Changing a minibinder against a pineapple peptidylprolyl isomerase

The target was a peptidylprolyl isomerase from pineapple, Ananas comosus, possibly a single domain of it. Its site was a patch of aromatic side chains bordered by loops and charged residues. The binder had 72 residues and faced it with two helices. Every effect reported here rests on a computed assessment of a predicted structure, and nothing was measured.

Target sequence: MGVEKQILKPGDGPKPVKGQTVTVHCTGFGKDGDLSKKFWSTKDPGQEPFSFKIGMGSVIKGWDEGVLGMQVGEIARLQCTPDYAYGAGGFSTWGIRPNSVLIFEIEVLRAQ

Starting binder: GWKADAREVSRDYMRQLRRVMRKMRAVRGGSSVARRRVMNQLIFLLMQIQGFMMPVREAEEREEAEALGLPQ

Predicted structure:
Amino acid sequence: MGVEKQILKPGDGPKPVKGQTVTVHCTGFGKDGDLSKKFWSTKDPGQEPFSFKIGMGSVIKGWDEGVLGMQVGEIARLQCTPDYAYGAGGFSTWGIRPNSVLIFEIEVLRAQ
Amino acid sequence: GWKADAREVSRDYMRQLRRVMRKMRAVRGGSSVARRRVMNQLIFLLMQIQGFMMPVREAEEREEAEALGLPQ
Repeated sequence: MGVEKQILKPGDGPKPVKGQTVTVHCTGFGKDGDLSKKFWSTKDPGQEPFSFKIGMGSVIKGWDEGVLGMQVGEIARLQCTPDYAYGAGGFSTWGIRPNSVLIFEIEVLRAQ
Repeated sequence: GWKADAREVSRDYMRQLRRVMRKMRAVRGGSSVARRRVMNQLIFLLMQIQGFMMPVREAEEREEAEALGLPQ
């Protein structure tokens, strides 16, 4: 129940503080119920890093809680239960079915 | 509290939406690749907005239930 984090590359910067704007690269997995299948990445052609206010409910719970614990420079794998992701609603445009577990590989680029 | 946070986040998403919509207008006469790339930016932003709206809806429902004396 919730979000599980596995550090892939440790960071050397500070952890974000609630209310800061955090900028990330992210790749999402879990398309069509398959945790190995990517549905989108900020690194795809024409895409860009994403910025959001951390700790303020700007994003799904898995990101808000998981990224808050990540240092600037850190890359981590976040595995999110459905209630920490898109829940019963899913997001059908990118094949996120109702009640999908999702994996996000997130790199924290900066917090300010 | 959570309502003030939600208002600030909403303003930020509105700013981001206006930026993407400007890009959409700019690529209207462009290549199909350019248009598709900007469309994907919009779809991603809508996905993030959906993720934001879920906690806001849950908080509103909890307050309504508490005001009515209902279990959560």

The binder's first helix ran past the target's Met56 and formed salt bridges with its Lys18, Lys53 and Glu48. The second laid Ile43, Phe44 and Met47 against the aromatic patch. Each round altered the current lead, initially this design, and was compared with it.

In round one, Asn40Asp was predicted to be tolerated. This second-helix residue only grazed the target's Gln47 and Trp94, and aspartate added just a brush with Trp40, so the new charge probably had little to engage. The current lead stayed.

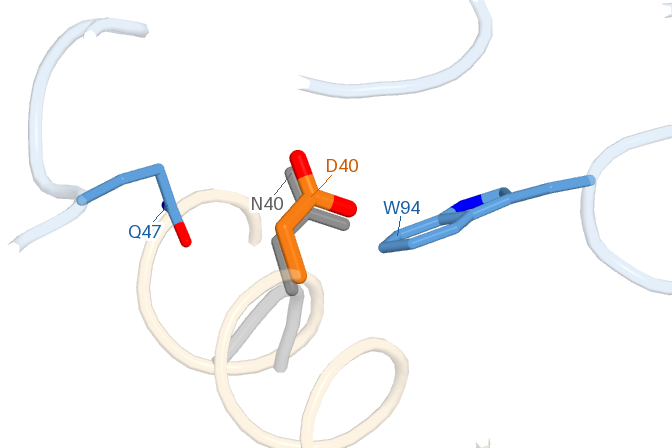
Asn40Asp near the target's Gln47 and Trp94, with the old side chain gray, the new one orange and target residues blue. Each close-up shows one of several predicted models, with close polar atoms joined by dashes; the discussion ignores those that don't recur across predictions.

Round two, Asp5Glu/Arg37Gln/Phe44Ile, was predicted to be severely damaging, and no reliable complex emerged. Asp5 had paired with the target's Lys18, Arg37 had rested on its Pro45 and Gly46, and Phe44 had sat among its Trp40, Phe50 and Trp94. Isoleucine may fill that aromatic space poorly, though it was not tested alone.

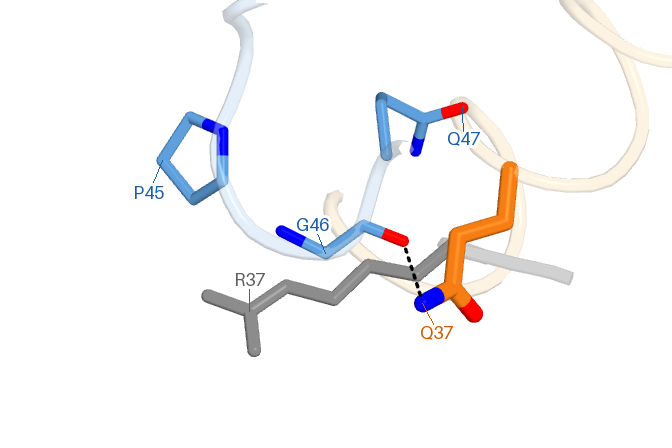
Arg37Gln beside the target's Pro45, Gly46 and Gln47.

Asp5Ser/Tyr13Ile/Gly51Leu, in round three, was also predicted to be severely damaging, leaving the placement uncertain. Serine gave up the charge facing the target's Lys18, and isoleucine lacked the hydroxyl with which Tyr13 could bond to the target's Ser58 backbone. Leucine added bulk where glycine had skimmed the target's Val59, Ile60 and Tyr86. Any of these could have mattered.

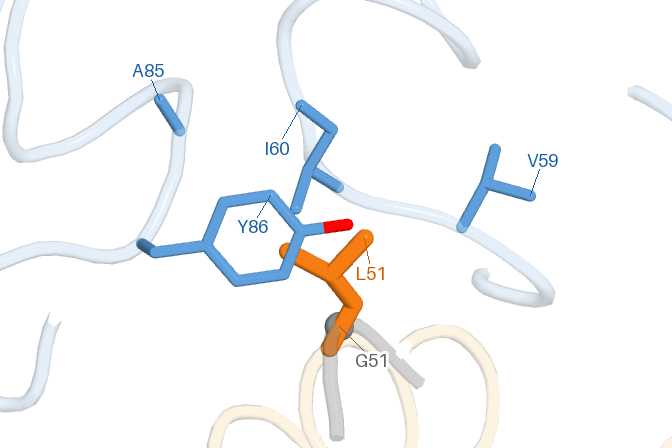
Gly51Leu laid onto the earlier design's pose, near the target's Val59, Ile60, Ala85 and Tyr86.

Round four brought Asp5Glu/Glu8Asp/Ile43Val, predicted to be damaging. Glu5 kept its partners, and Val43 still met the target's Phe91, Thr93 and Trp94. Asp8, however, lost both the salt bridge to the target's Lys53 and the packing on Met56, suggesting that it was too short.

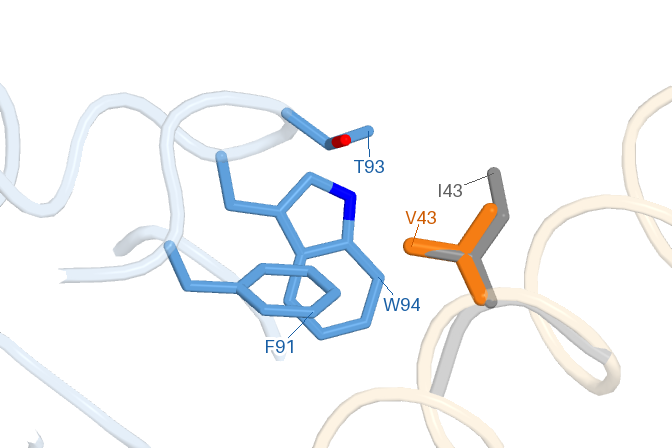
Ile43Val against the target's Phe91, Thr93 and Trp94.

For Asp5Glu/Val9Leu/Glu58Ala, in round five, the prediction was severely damaging. Leu9 kept valine's contacts with the target's Met56 and Ser58 and also reached Lys53, but binder positions 5 and 8 both lost their salt bridges. The larger residue may have displaced the first helix, although alanine also removed a faint contact with the target's Lys61.

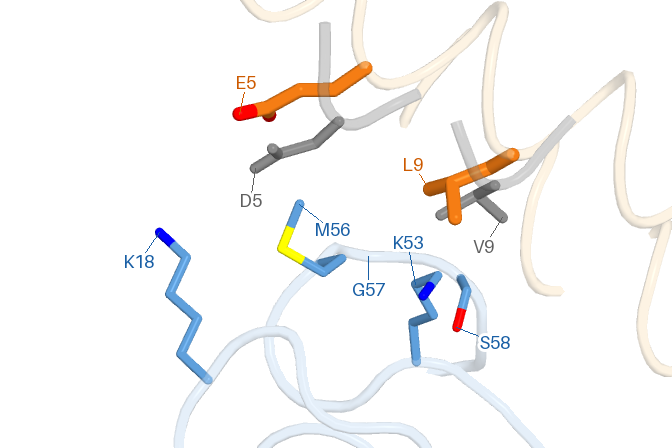
Val9Leu and Asp5Glu near the target's Lys18, Lys53, Met56 and Ser58.

Round six tested Arg37Gln alone, and it was predicted to be tolerated. Glutamine still lay against the target's Pro45 and Gly46, with the backbone hydrogen bond to Gln47 intact. The positive charge seemed dispensable, but the change was not kept.

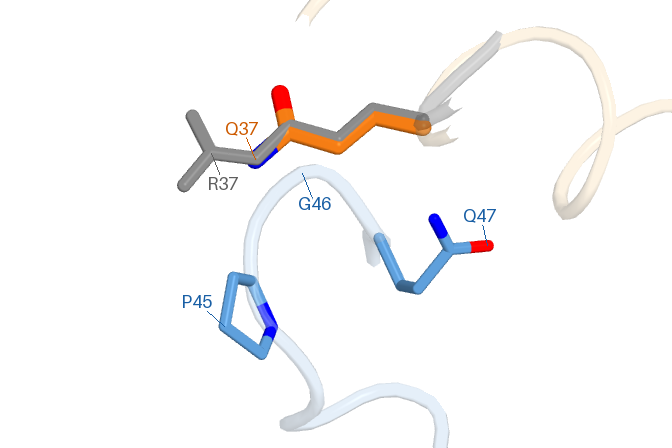
Arg37Gln alongside the target's Pro45, Gly46 and Gln47.

Gln16Lys, in round seven, was likewise predicted to be tolerated. Glutamine had hardly reached the target, whereas the longer lysine packed against its Phe50 and hydrogen-bonded to its Ser51 backbone. The binder's Tyr13 left Phe50, perhaps cancelling the gain, and the current lead was unchanged.

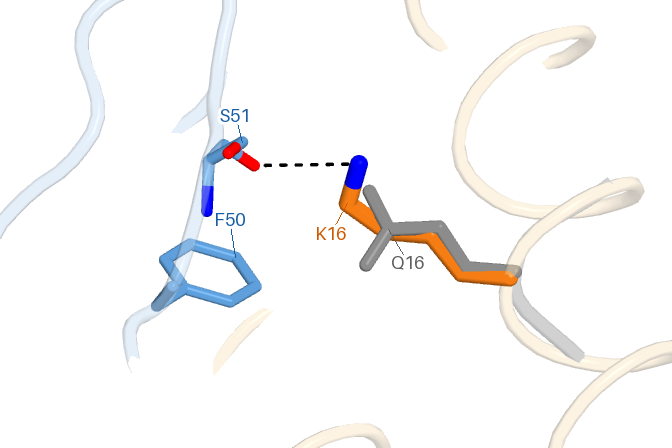
Gln16Lys beside the target's Phe50 and Ser51.

In round eight, Arg19Leu/Ile43Glu/Phe52Pro was predicted to be severely damaging and gave no trustworthy arrangement. Leucine could not replace arginine's salt bridge to the target's Glu48, and glutamate put a charge where isoleucine had met the target's Phe91 and Trp94. Proline, replacing a ring that touched the target's Ser58, could also have distorted the second helix.

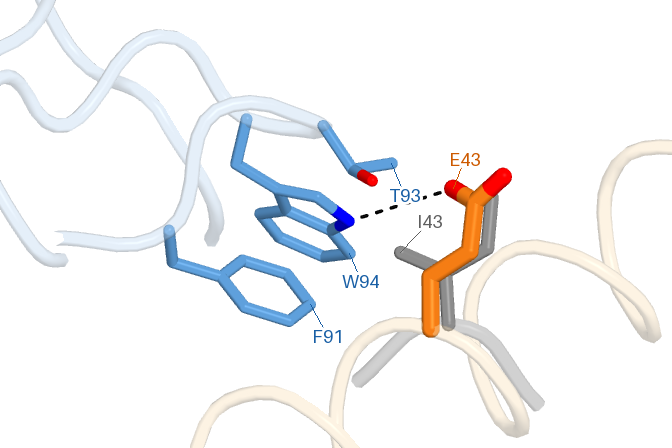
Ile43Glu by the target's Phe91, Thr93 and Trp94.

Round nine, Arg37Glu/Gln50Phe/Gly51Ala, was predicted to be damaging. Glu37 kept the old contacts, and Ala51 settled against the target's Ile60 and Tyr86. But phenylalanine at binder position 50 lost glutamine's hydrogen bond to the target's Gly90 backbone and its packing on Tyr86. The binder's Met47 also lost its backbone bond to Tyr86, so the fit around that ring may have suffered.

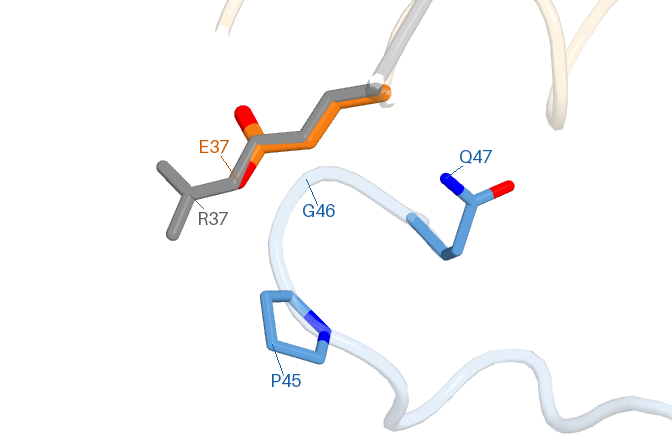
Arg37Glu next to the target's Pro45, Gly46 and Gln47.

Phe52Ile was predicted to be damaging in round ten. The side chain's contact shifted from the target's Ser58 to Val59. The binder's Gln48 gained a hydrogen bond to the target's Tyr86, but Met47 lost one, and Asp5 lost its salt bridge. The flat ring may have helped seat both helices.

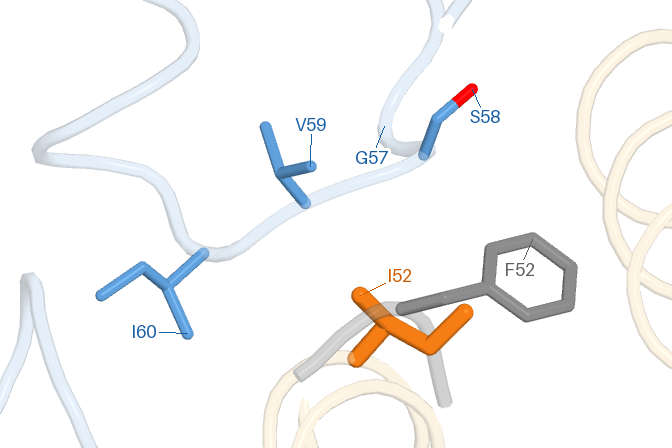
Phe52Ile near the target's Gly57, Ser58, Val59 and Ile60.

Round eleven isolated Asp5Glu, which was predicted to be tolerated and was not carried forward. Either acid paired with the target's Lys18 and leaned on Met56. The earlier losses involving this change therefore probably arose from its companions, or from the combinations.

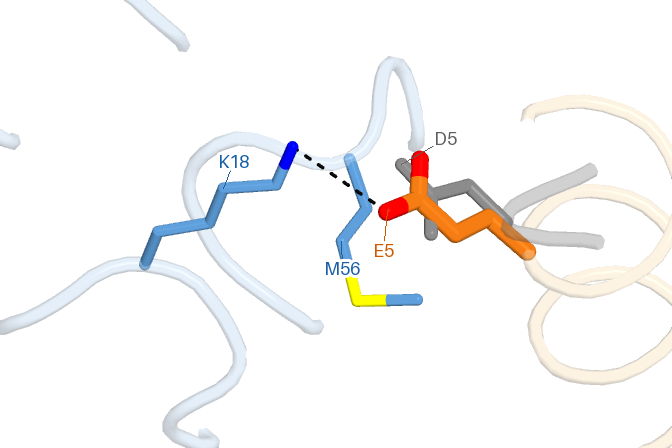
Asp5Glu with the target's Lys18 and Met56.

Arg37Leu, in round twelve, was predicted to be damaging. Leucine made the same contacts with the target's Pro45, Gly46 and Gln47 as arginine and glutamine had, so the contacts did not explain the result.

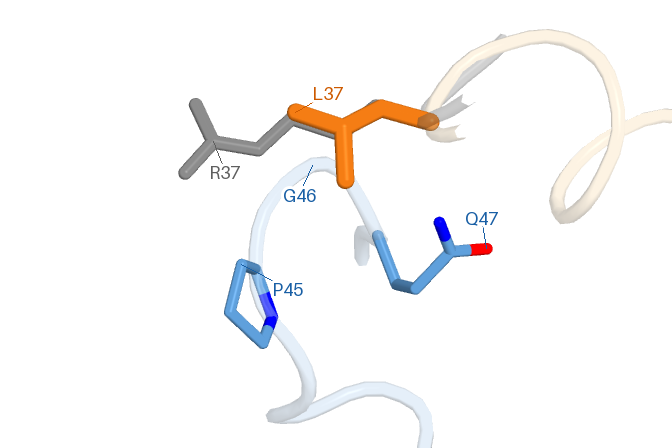
Arg37Leu beside the target's Pro45, Gly46 and Gln47.

Round thirteen combined Arg37Gly/Ile43Leu/Leu46Phe, also predicted to be damaging. Glycine kept the backbone bond to the target's Gln47 but had no side chain to rest on Pro45 and Gly46. Leu43 lost touch with the target's Phe91, which the binder's Phe46, like the leucine before it, only brushed. Thinner packing was a plausible cause.

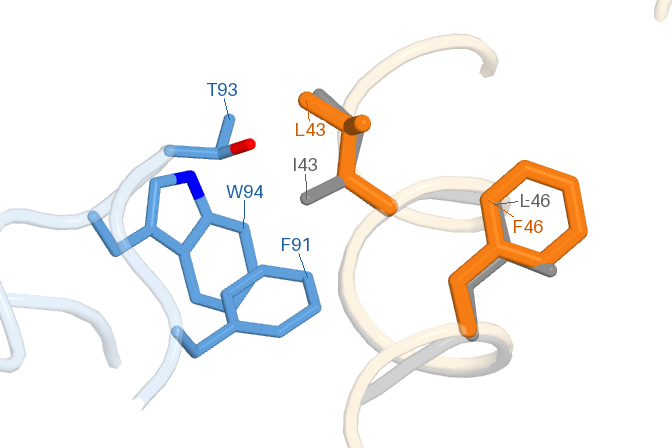
Ile43Leu and Leu46Phe near the target's Phe91, Thr93 and Trp94.

In round fourteen, Gln16Lys/Arg37Gln/Asn40Asp was predicted to be advantageous and became the current lead. Lys16 again engaged the target's Phe50 and Ser51 as Tyr13 left Phe50, while Gln37 and Asp40 preserved the earlier contacts. Each change had been neutral alone, so small effects may have added up, and none could take the credit.

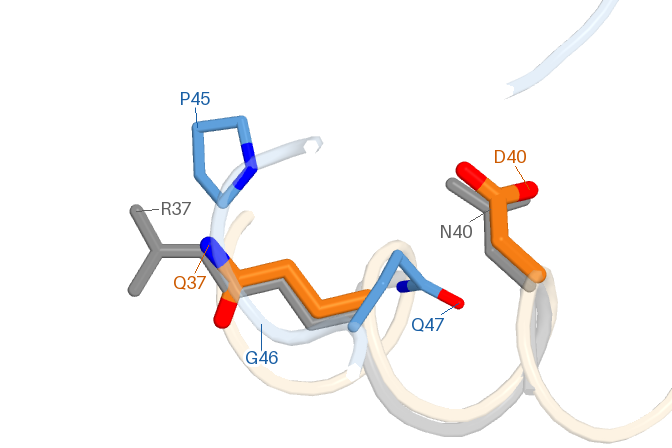
Arg37Gln and Asn40Asp near the target's Pro45, Gly46 and Gln47.

Asp5Asn/Gln48Arg/Gly51Phe, in round fifteen, was predicted to be severely damaging, with no dependable pose. Asparagine removed the charge paired with the target's Lys18, and arginine brought a long, charged chain where glutamine had met the target's Phe50. Phenylalanine may have crowded the target's Val59, Ile60 and Tyr86, as leucine might have earlier, though both arrived with other changes.

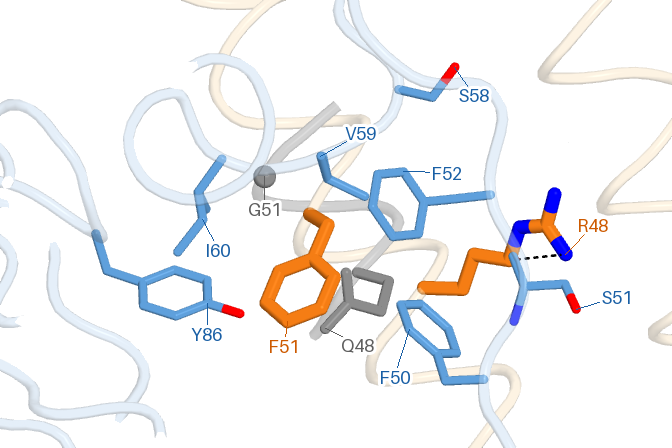
Gln48Arg and Gly51Phe near the target's Phe50, Val59, Ile60 and Tyr86.

Round sixteen, Gln50Ala, was predicted to be damaging. Alanine touched the target's Phe91 but gave up the hydrogen bond to its Gly90 backbone. Phenylalanine here had lost that bond too, suggesting that this loop favored a polar partner over nonpolar packing.

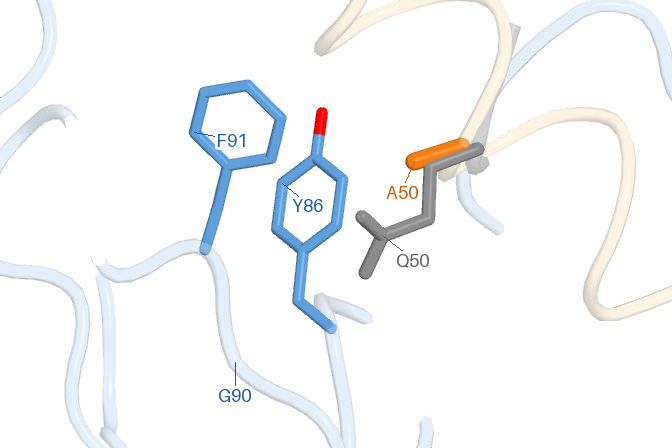
Gln50Ala beside the target's Tyr86, Gly90 and Phe91.

In round seventeen, Pro55Asn was predicted to be advantageous and was kept. Proline had made no lasting contact, whereas asparagine hydrogen-bonded to the backbone of the target's Gly57 and Val59 and packed against Gly57. Its amide probably suited that loop, and removing proline may also have relaxed the second helix.

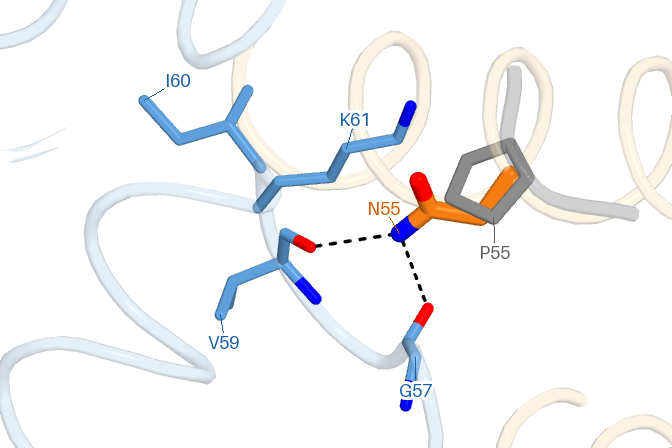
Pro55Asn near the target's Gly57, Val59, Ile60 and Lys61.

That design was the best overall, carrying Gln16Lys/Arg37Gln/Asn40Asp/Pro55Asn. It was predicted to be strongly advantageous relative to the start, with a confidently modelled interface in which the binder's Glu58 also paired with the target's Lys61.

Final binder: GWKADAREVSRDYMRKLRRVMRKMRAVRGGSSVARRQVMDQLIFLLMQIQGFMMNVREAEEREEAEALGLPQ

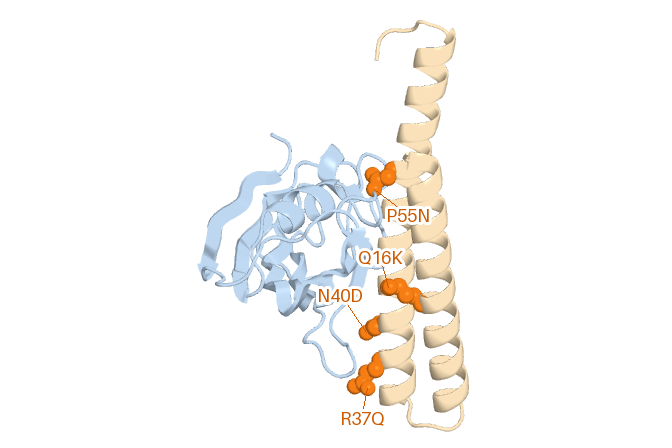
The whole final complex, with the target pale blue, the binder pale orange and side chains that differ from the start as orange spheres.

For this target, the predictions favored a hydrophobic core of binder Ile43, Phe44 and Met47 against the aromatic patch, with Phe52 nearby. Around it they favored side chains that hydrogen-bond to the target's backbone, most clearly Gln50 and Asn55, alongside Tyr13, Lys16 and Gln41. The best design also kept an acid at binder position 5, glutamate at 8, valine at 9, and basic residues at 19 and 23 facing the target's Glu48.

The predictions disfavored leucine at binder position 37, where arginine or glutamine served, as well as alanine at 50 and isoleucine at 52. On weaker evidence from combined changes, they also argued against shortening Glu8, enlarging Val9 or Gly51, replacing Phe44 with isoleucine, and putting a charge at 43.